# Shaping a nanobody against a phage ABA sandwich domain

The target is a bacterial protein containing a phage ABA sandwich domain.

Target sequence: MSERLRKVAERLGHENLWYMLDIHGEPYKLYWNDGLKNHEFNPHTNPAQLVECIEWLGSKNCELFKDDGYWFVYQNNCWPEGRKQLAHEELLADAVINAIAGEEE

The starting binder is a nanobody of 122 residues: QVQLQESGGGLVQAGGSLRLSCAASGTIISDYLVGWYRQAPGKERELVAGIYPYGPTNYADSVKGRFTISRDNAKNTVYLQMNSLKPEDTAVYYCAVIDVRPTRLADLKKYWGQGTQVTVSS

In silico complex, binder last:
Amino acid sequence: MSERLRKVAERLGHENLWYMLDIHGEPYKLYWNDGLKNHEFNPHTNPAQLVECIEWLGSKNCELFKDDGYWFVYQNNCWPEGRKQLAHEELLADAVINAIAGEEE
Amino acid sequence: QVQLQESGGGLVQAGGSLRLSCAASGTIISDYLVGWYRQAPGKERELVAGIYPYGPTNYADSVKGRFTISRDNAKNTVYLQMNSLKPEDTAVYYCAVIDVRPTRLADLKKYWGQGTQVTVSS
């Protein structure tokens, strides 16, 4: 999860990323610094950040819809099928994060 | 290449104060989590205080309100002000530099000092 979240933050263009560690020395929160203050990056709990992720997907010719209790993300204009499924998750934030983090490097 | 030089340890009476210093070379400490761990005999090494990139600090619950971490970026040095010392604060204190920036290896690079003894007598 923390690696996927880092990749999403980087793709959204957030710079100066850093991890807060738990008492065992493991990453447990992700932050970025905009030159003025630190922001926790967590689209699961921050609607404005989830909107940023959705807008990023829109800029990549992707669409998002809900069907049968699941959220789907598709990339359009894929040969030969016309579109490609990027994510399929019960939670919207998971679908969006996995679609963005699953894109090729 | 990274070298950490600790100083300021010693023997002090309960209720007293000490200031630990850690001068770093071979890296710029403002880019890293920099701080202090301690290890008492027969116990695991534990975080005491850390200062993260861009300024946030974190403290072990046992030292909150008594210890203060600070950083002088011009001297590439981190300090630990220890006040109201108790016998249970007796330990070897280690300076640590930890690269908490994201990496593809998911491996946190950690650099340690040699440690400095703090002994608090009753």

The target's site spans a charged helix (E3, R6, E10), a largely hydrophobic strand (L17 to L21), the following loop (D22 to P27) and neighbors including N16, Y31, N33 and N38.

All structures and binding effects here are computed, and none has been tested experimentally. Numbering runs sequentially along each chain, not by an antibody scheme, and residues belong to the binder unless called the target's. Each round alters the best design so far, the template.

## 1. P102L

P102 lies in CDR3, the third binding loop, and has no assignable contacts because the starting design cannot be placed reliably on the target. What is the expected effect of P102L on binding?

It is expected to diminish binding, so proline stays. The placement remains uncertain, leaving no contacts to explain the decline.

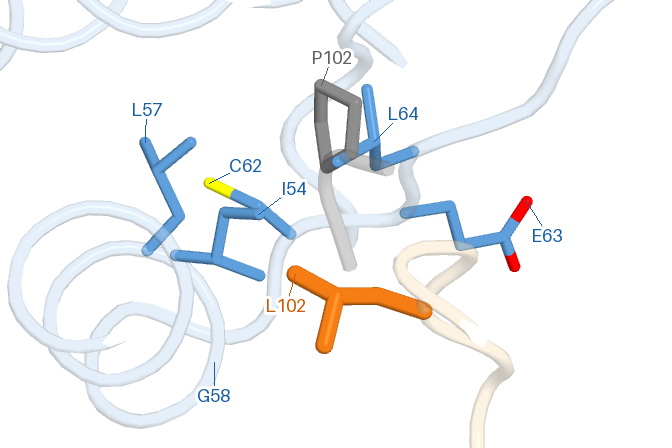
P102L near target L57, C62 and L64, with the old binder laid onto the new pose, the old side chain gray, the new one orange and target residues blue. Here and below, any dashes link polar atoms that lie close in one sampled model; the text counts only contacts that most of the models share.

## 2. P102V

What happens to affinity when the same proline, still without defined contacts, becomes valine?

Predicted affinity rises, and P102V enters the template. The binder now settles on the site, with the V102 backbone hydrogen-bonded to target R6. Since leucine does not help, removing proline seems insufficient; valine's compact, β-branched side chain may favor a suitable loop shape.

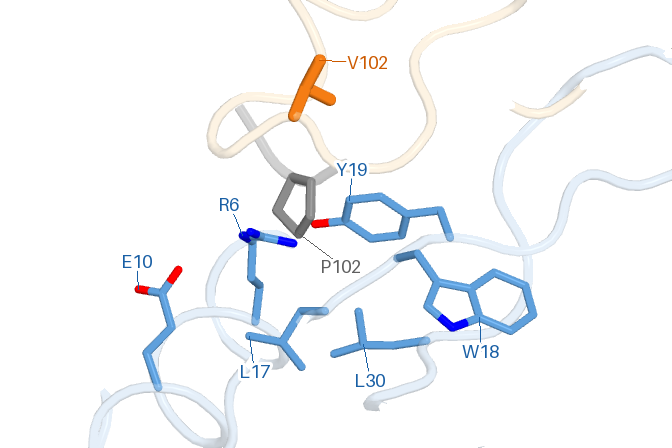
P102V beside target R6, E10, L17, W18 and Y19.

## 3. P53N and V102W

P53 in CDR2 grazes target W18, while V102 makes its backbone bond to target R6. Is P53N with V102W deleterious to binding?

Yes, severely so in the prediction, and the template stands. No dependable binding arrangement remains. Tryptophan may be too bulky at 102, or losing proline may loosen CDR2.

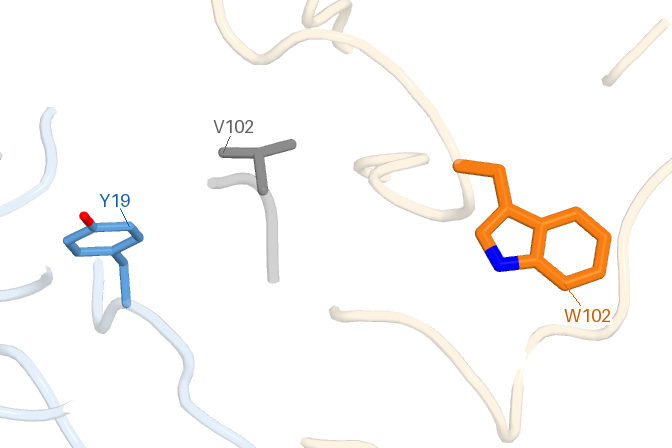
V102W near target Y19, with the variant laid onto the earlier design's pose.

## 4. Y52W, T103N and L105Y

Y52 in CDR2 rests on target W18 and M20 and hydrogen-bonds to the target's L21 backbone. In CDR3, T103 skims target R6, E10 and Y19, while L105 lies against target E3, Y19 and P27, its backbone bonding to that glutamate. Would Y52W, T103N and L105Y hurt the binder's grip?

Yes, they are predicted to weaken it greatly, and none is kept. The binder's position becomes uncertain. Larger rings at two already packed positions may crowd the interface.

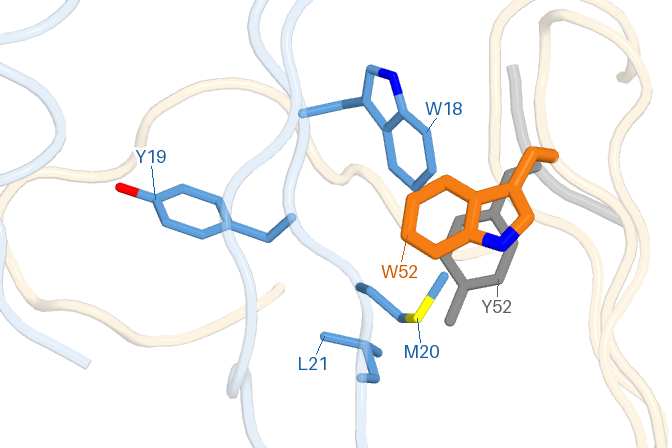
Y52W near target W18, M20 and L21, with the variant laid onto the earlier design's pose.

## 5. L33F and T103R

L33 in CDR1 sits against target L21, and T103 only brushes target R6, E10 and Y19. Are L33F and T103R predicted to strengthen or weaken binding?

They are predicted to strengthen it, and both join the template. F33 still meets target L21, and R103 forms a salt bridge with target E10. Elsewhere, Y37 reaches target G25 and K110 pairs with target E26, while R101 loses its packing against target W18. A broader hydrophobic side chain and complementary charges are both plausible contributors.

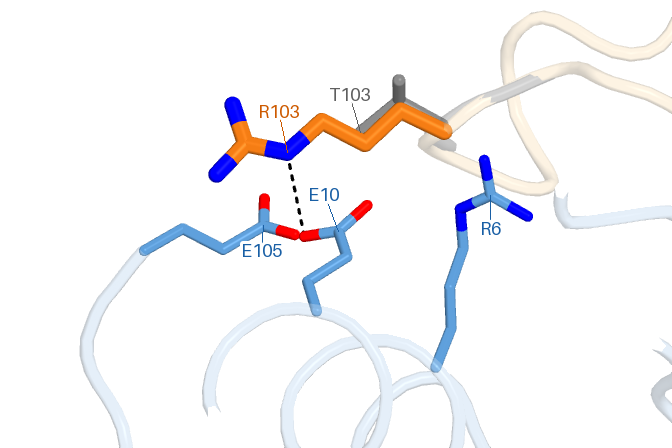
T103R with target R6, E10 and E105.

## 6. V102T, R103K and R104F

V102 bonds through its backbone to target R6, R103 pairs with target E10, and R104 hardly reaches target E3. What effect is expected from V102T, R103K and R104F?

Essentially none, so the template stays. T102, β-branched like valine, keeps the backbone bond, and F104 remains peripheral. K103 loses the salt bridge and merely grazes target R6, suggesting that the bridge is dispensable here or that the other substitutions compensate.

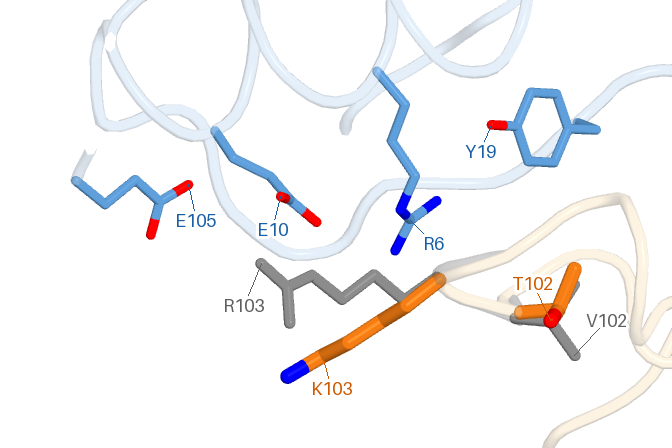
R103K and V102T with target R6, E10 and Y19.

## 7. F33P

F33 leans on target L21. What happens to affinity when F33P is introduced?

Predicted affinity falls sharply, and phenylalanine is retained. The variant has no reliable placement. Proline offers less hydrophobic reach and lacks a backbone NH, so it may both remove packing and distort the binder locally.

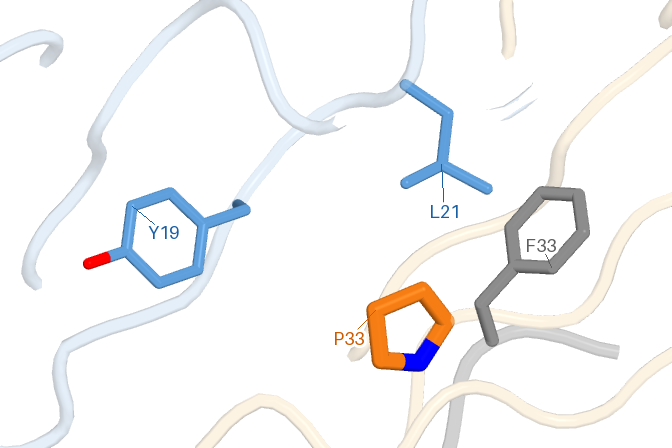
F33P beside target Y19 and L21.

## 8. Y52F, Y54S and R103K

Y52 covers target W18 and M20 and bonds to the target's L21 backbone. Nearby Y54 lies against target N16, W18 and N33, hydrogen-bonding to the first, and R103 pairs with target E10. Is combining Y52F, Y54S and R103K deleterious?

Yes, modeled binding is far poorer, and the set is dropped. No convincing complex forms. Losing the ring at 54 is the most drastic chemical change and a likely cause, though it is not isolated.

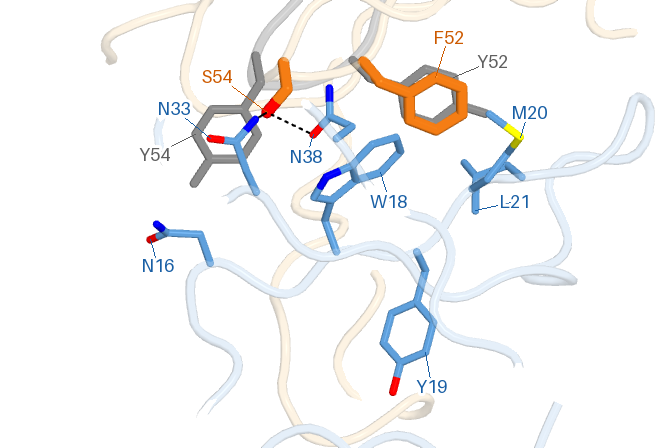
Y52F and Y54S with target N16, W18, M20, L21 and N33.

## 9. I28T, I29V and P56M

I28 and I29 in CDR1 make no lasting target contact, while P56 in CDR2 rests on target W18. Would I28T, I29V and P56M hurt the binder's grip?

No, they are predicted to improve it, and all three are carried forward. M56 spreads across target W18, M20, Y31 and N38, and the Y54 backbone gains a hydrogen bond to target N38. T28 and V29 stay off the interface. Long, flexible methionine probably suits this largely nonpolar patch, although the CDR1 substitutions could help indirectly.

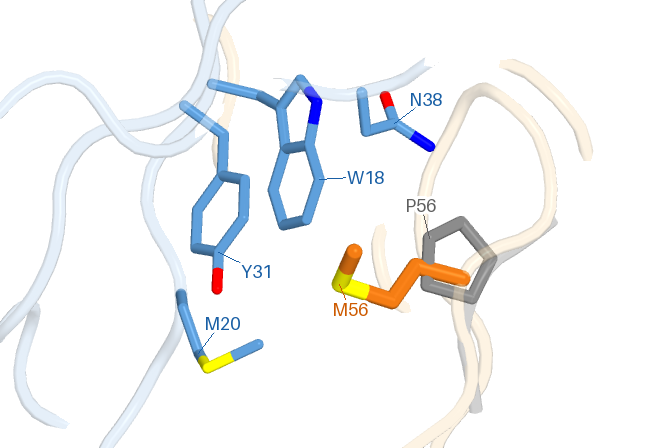
P56M among target W18, M20, Y31 and N38.

## 10. Y52F

Y52 contacts target W18 and M20 and hydrogen-bonds to the target's L21 backbone. Is Y52F alone predicted to strengthen or weaken binding?

Neither; predicted binding stays about the same, and the template keeps tyrosine. F52 gives up the hydrogen bond but presses against target W18, M20 and L21, while L105 picks up target M1. The ring appears to matter more than its hydroxyl.

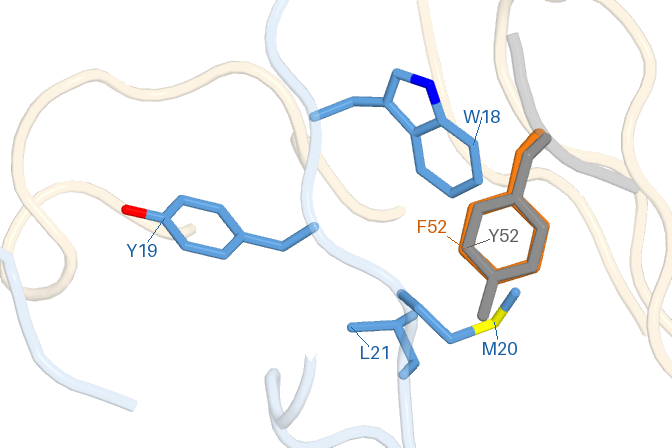
Y52F beside target W18, M20 and L21.

## 11. P53E, R103K and L105M

P53 lightly touches target W18 and N38, and R103 pairs with target E10. L105 has its backbone bond to target E3 and packing against target E3, Y19 and P27. What is the expected effect of P53E, R103K and L105M?

They are expected to diminish binding greatly and are discarded. E53 finds no steady partner, and K103 loses the salt bridge. M105 keeps leucine's contacts and adds target M1 and S2, and K110 settles against target G25. However, Y54 loses both hydrogen bonds and M56 leaves target N38, suggesting that replacing the rigid proline unsettles CDR2.

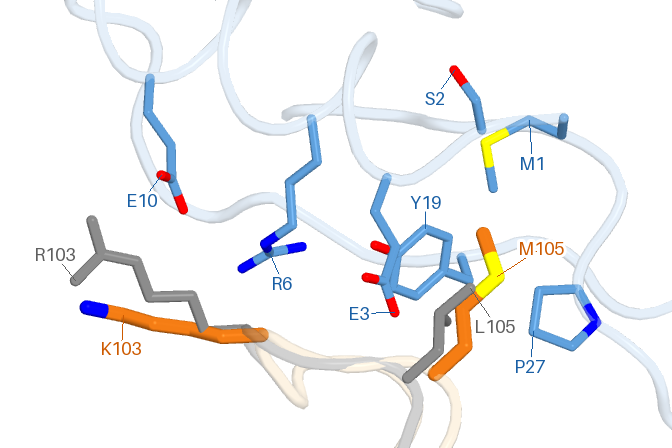
L105M and R103K with target M1, E3, R6, E10, Y19 and P27.

## 12. Y54M, R101I and L108T

Y54 lies against target N16, W18 and N33 and bonds to target N16 and N38. In CDR3, R101 skims target R6, L17 and W18, and L108 rests on target P27. What happens to affinity with Y54M, R101I and L108T?

Computed affinity falls steeply, leaving the template unchanged. M54 retains only target W18, I101 stays marginal, and T108 disengages. M56 loses target Y31 and N38, while V102 trades its bond to target R6 for one to target L17 and packs against both. Thinner packing in two separate areas probably contributes to the decline.

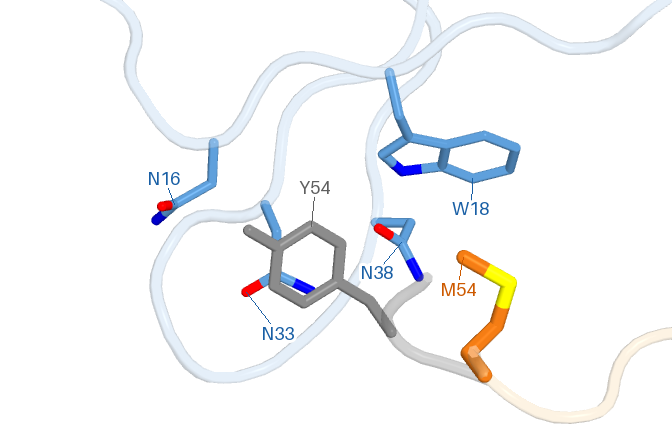
Y54M with target N16, W18, N33 and N38.

## 13. F33W, Y52F and R103Q

F33 meets target L21, Y52 engages target W18, M20 and L21, and R103 pairs with target E10. Are F33W, Y52F and R103Q deleterious together?

Yes, predicted binding is weaker, and none is adopted. Both rings still contact the strand, but neutral Q103 cannot form a salt bridge. In the framework, Y37 leaves target G25 and L47 loses its backbone bond with target I23. Since Y52F alone is neutral, extra bulk at 33 or the missing charge is the likelier cause.

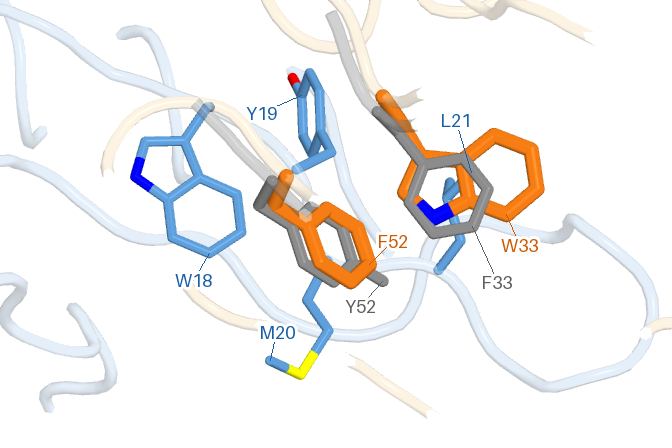
Y52F and F33W beside target W18, Y19, M20 and L21.

## 14. Y52F, V100F and R104K

V100 in CDR3 bonds backbone to backbone with target Y19 and nestles against target Y19 and L21. Y52 engages the same strand, and R104 grazes target E3. Would Y52F, V100F and R104K hurt the binder's grip?

Yes, the modeled grip is far weaker, and the template holds. The binder can no longer be placed with confidence. With Y52F tolerated alone and R104K a mild peripheral change, crowding at 100 is the leading explanation.

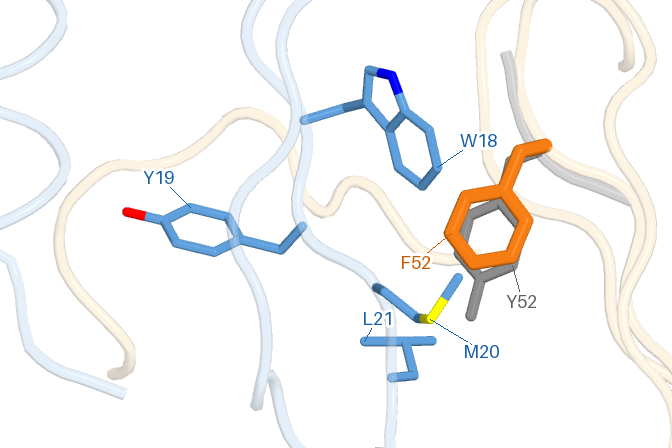
Y52F near target W18, M20 and L21, with the variant laid onto the earlier design's pose.

## 15. I98V and V100W

I98 in CDR3 contacts target L21, and V100 sits against target Y19 and L21 with its backbone bond intact. Are I98V and V100W predicted to strengthen or weaken binding?

They are predicted to weaken it greatly, and neither is kept. Again a large ring at 100 accompanies an uncertain placement. It may hold the two backbones apart, though shortening I98 could also cost packing.

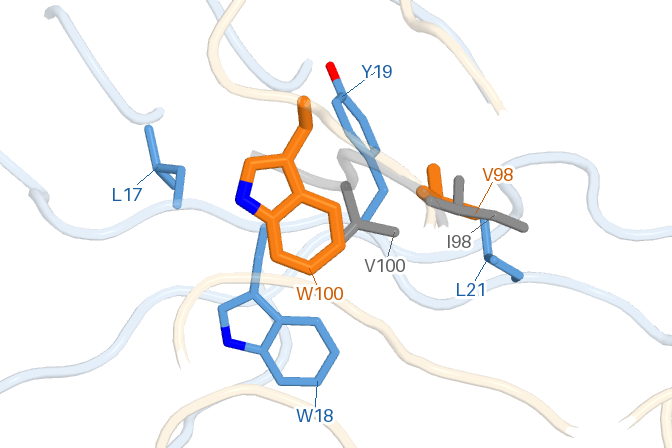
V100W and I98V near target Y19 and L21, with the variant laid onto the earlier design's pose.

## 16. Y54F and N58S

Y54 covers target N16, W18 and N33 and bonds to target N16 and N38. N58, also in CDR2, brushes target M20 and L21. What effect is expected from Y54F and N58S?

Little or none, and the template is retained. F54 loses the hydrogen bond to target N16 but preserves the packing and the backbone bond to target N38, while S58 has no lasting contact. Here too, the ring seems more important than the hydroxyl.

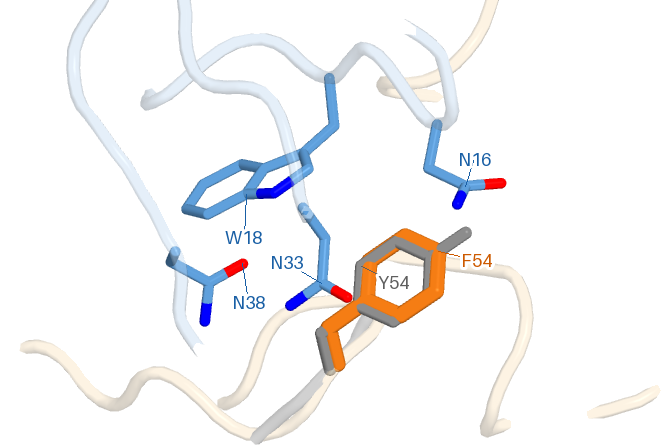
Y54F with target N16, W18, N33 and N38.

## What the target wants

The best design comes from round 9 and carries I28T, I29V, L33F, P56M, P102V and T103R. It is predicted to bind far better than the start, with moderate confidence in its modeled interface.

Final sequence: QVQLQESGGGLVQAGGSLRLSCAASGTTVSDYFVGWYRQAPGKERELVAGIYPYGMTNYADSVKGRFTISRDNAKNTVYLQMNSLKPEDTAVYYCAVIDVRVRRLADLKKYWGQGTQVTVSS

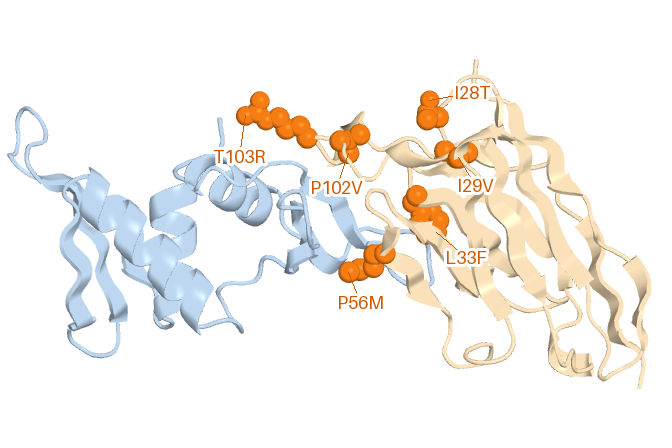
The final complex, with the target pale blue, the binder pale orange and side chains that differ from the start shown as orange spheres.

The predictions favor hydrophobic coverage of the target's strand and its surroundings: tyrosine or phenylalanine at 52 and 54 and methionine at 56 around target W18, with F33 and I98 against target L21. In CDR3 they favor compact, β-branched residues at 100 and 102, whose backbones bond to target Y19 and R6.

Around this core, L105 and L108 cover target P27, while framework Y37 and L47 hold the target's loop. Positive R103 and K110 complement target E10 and E26, although the R103 bridge may not be essential.

The predictions argue against proline at 33 and leucine at 102. Less certainly, because these substitutions come in groups, they also disfavor large rings at 100 or 102, replacing P53, and removing the aromatic ring at 54.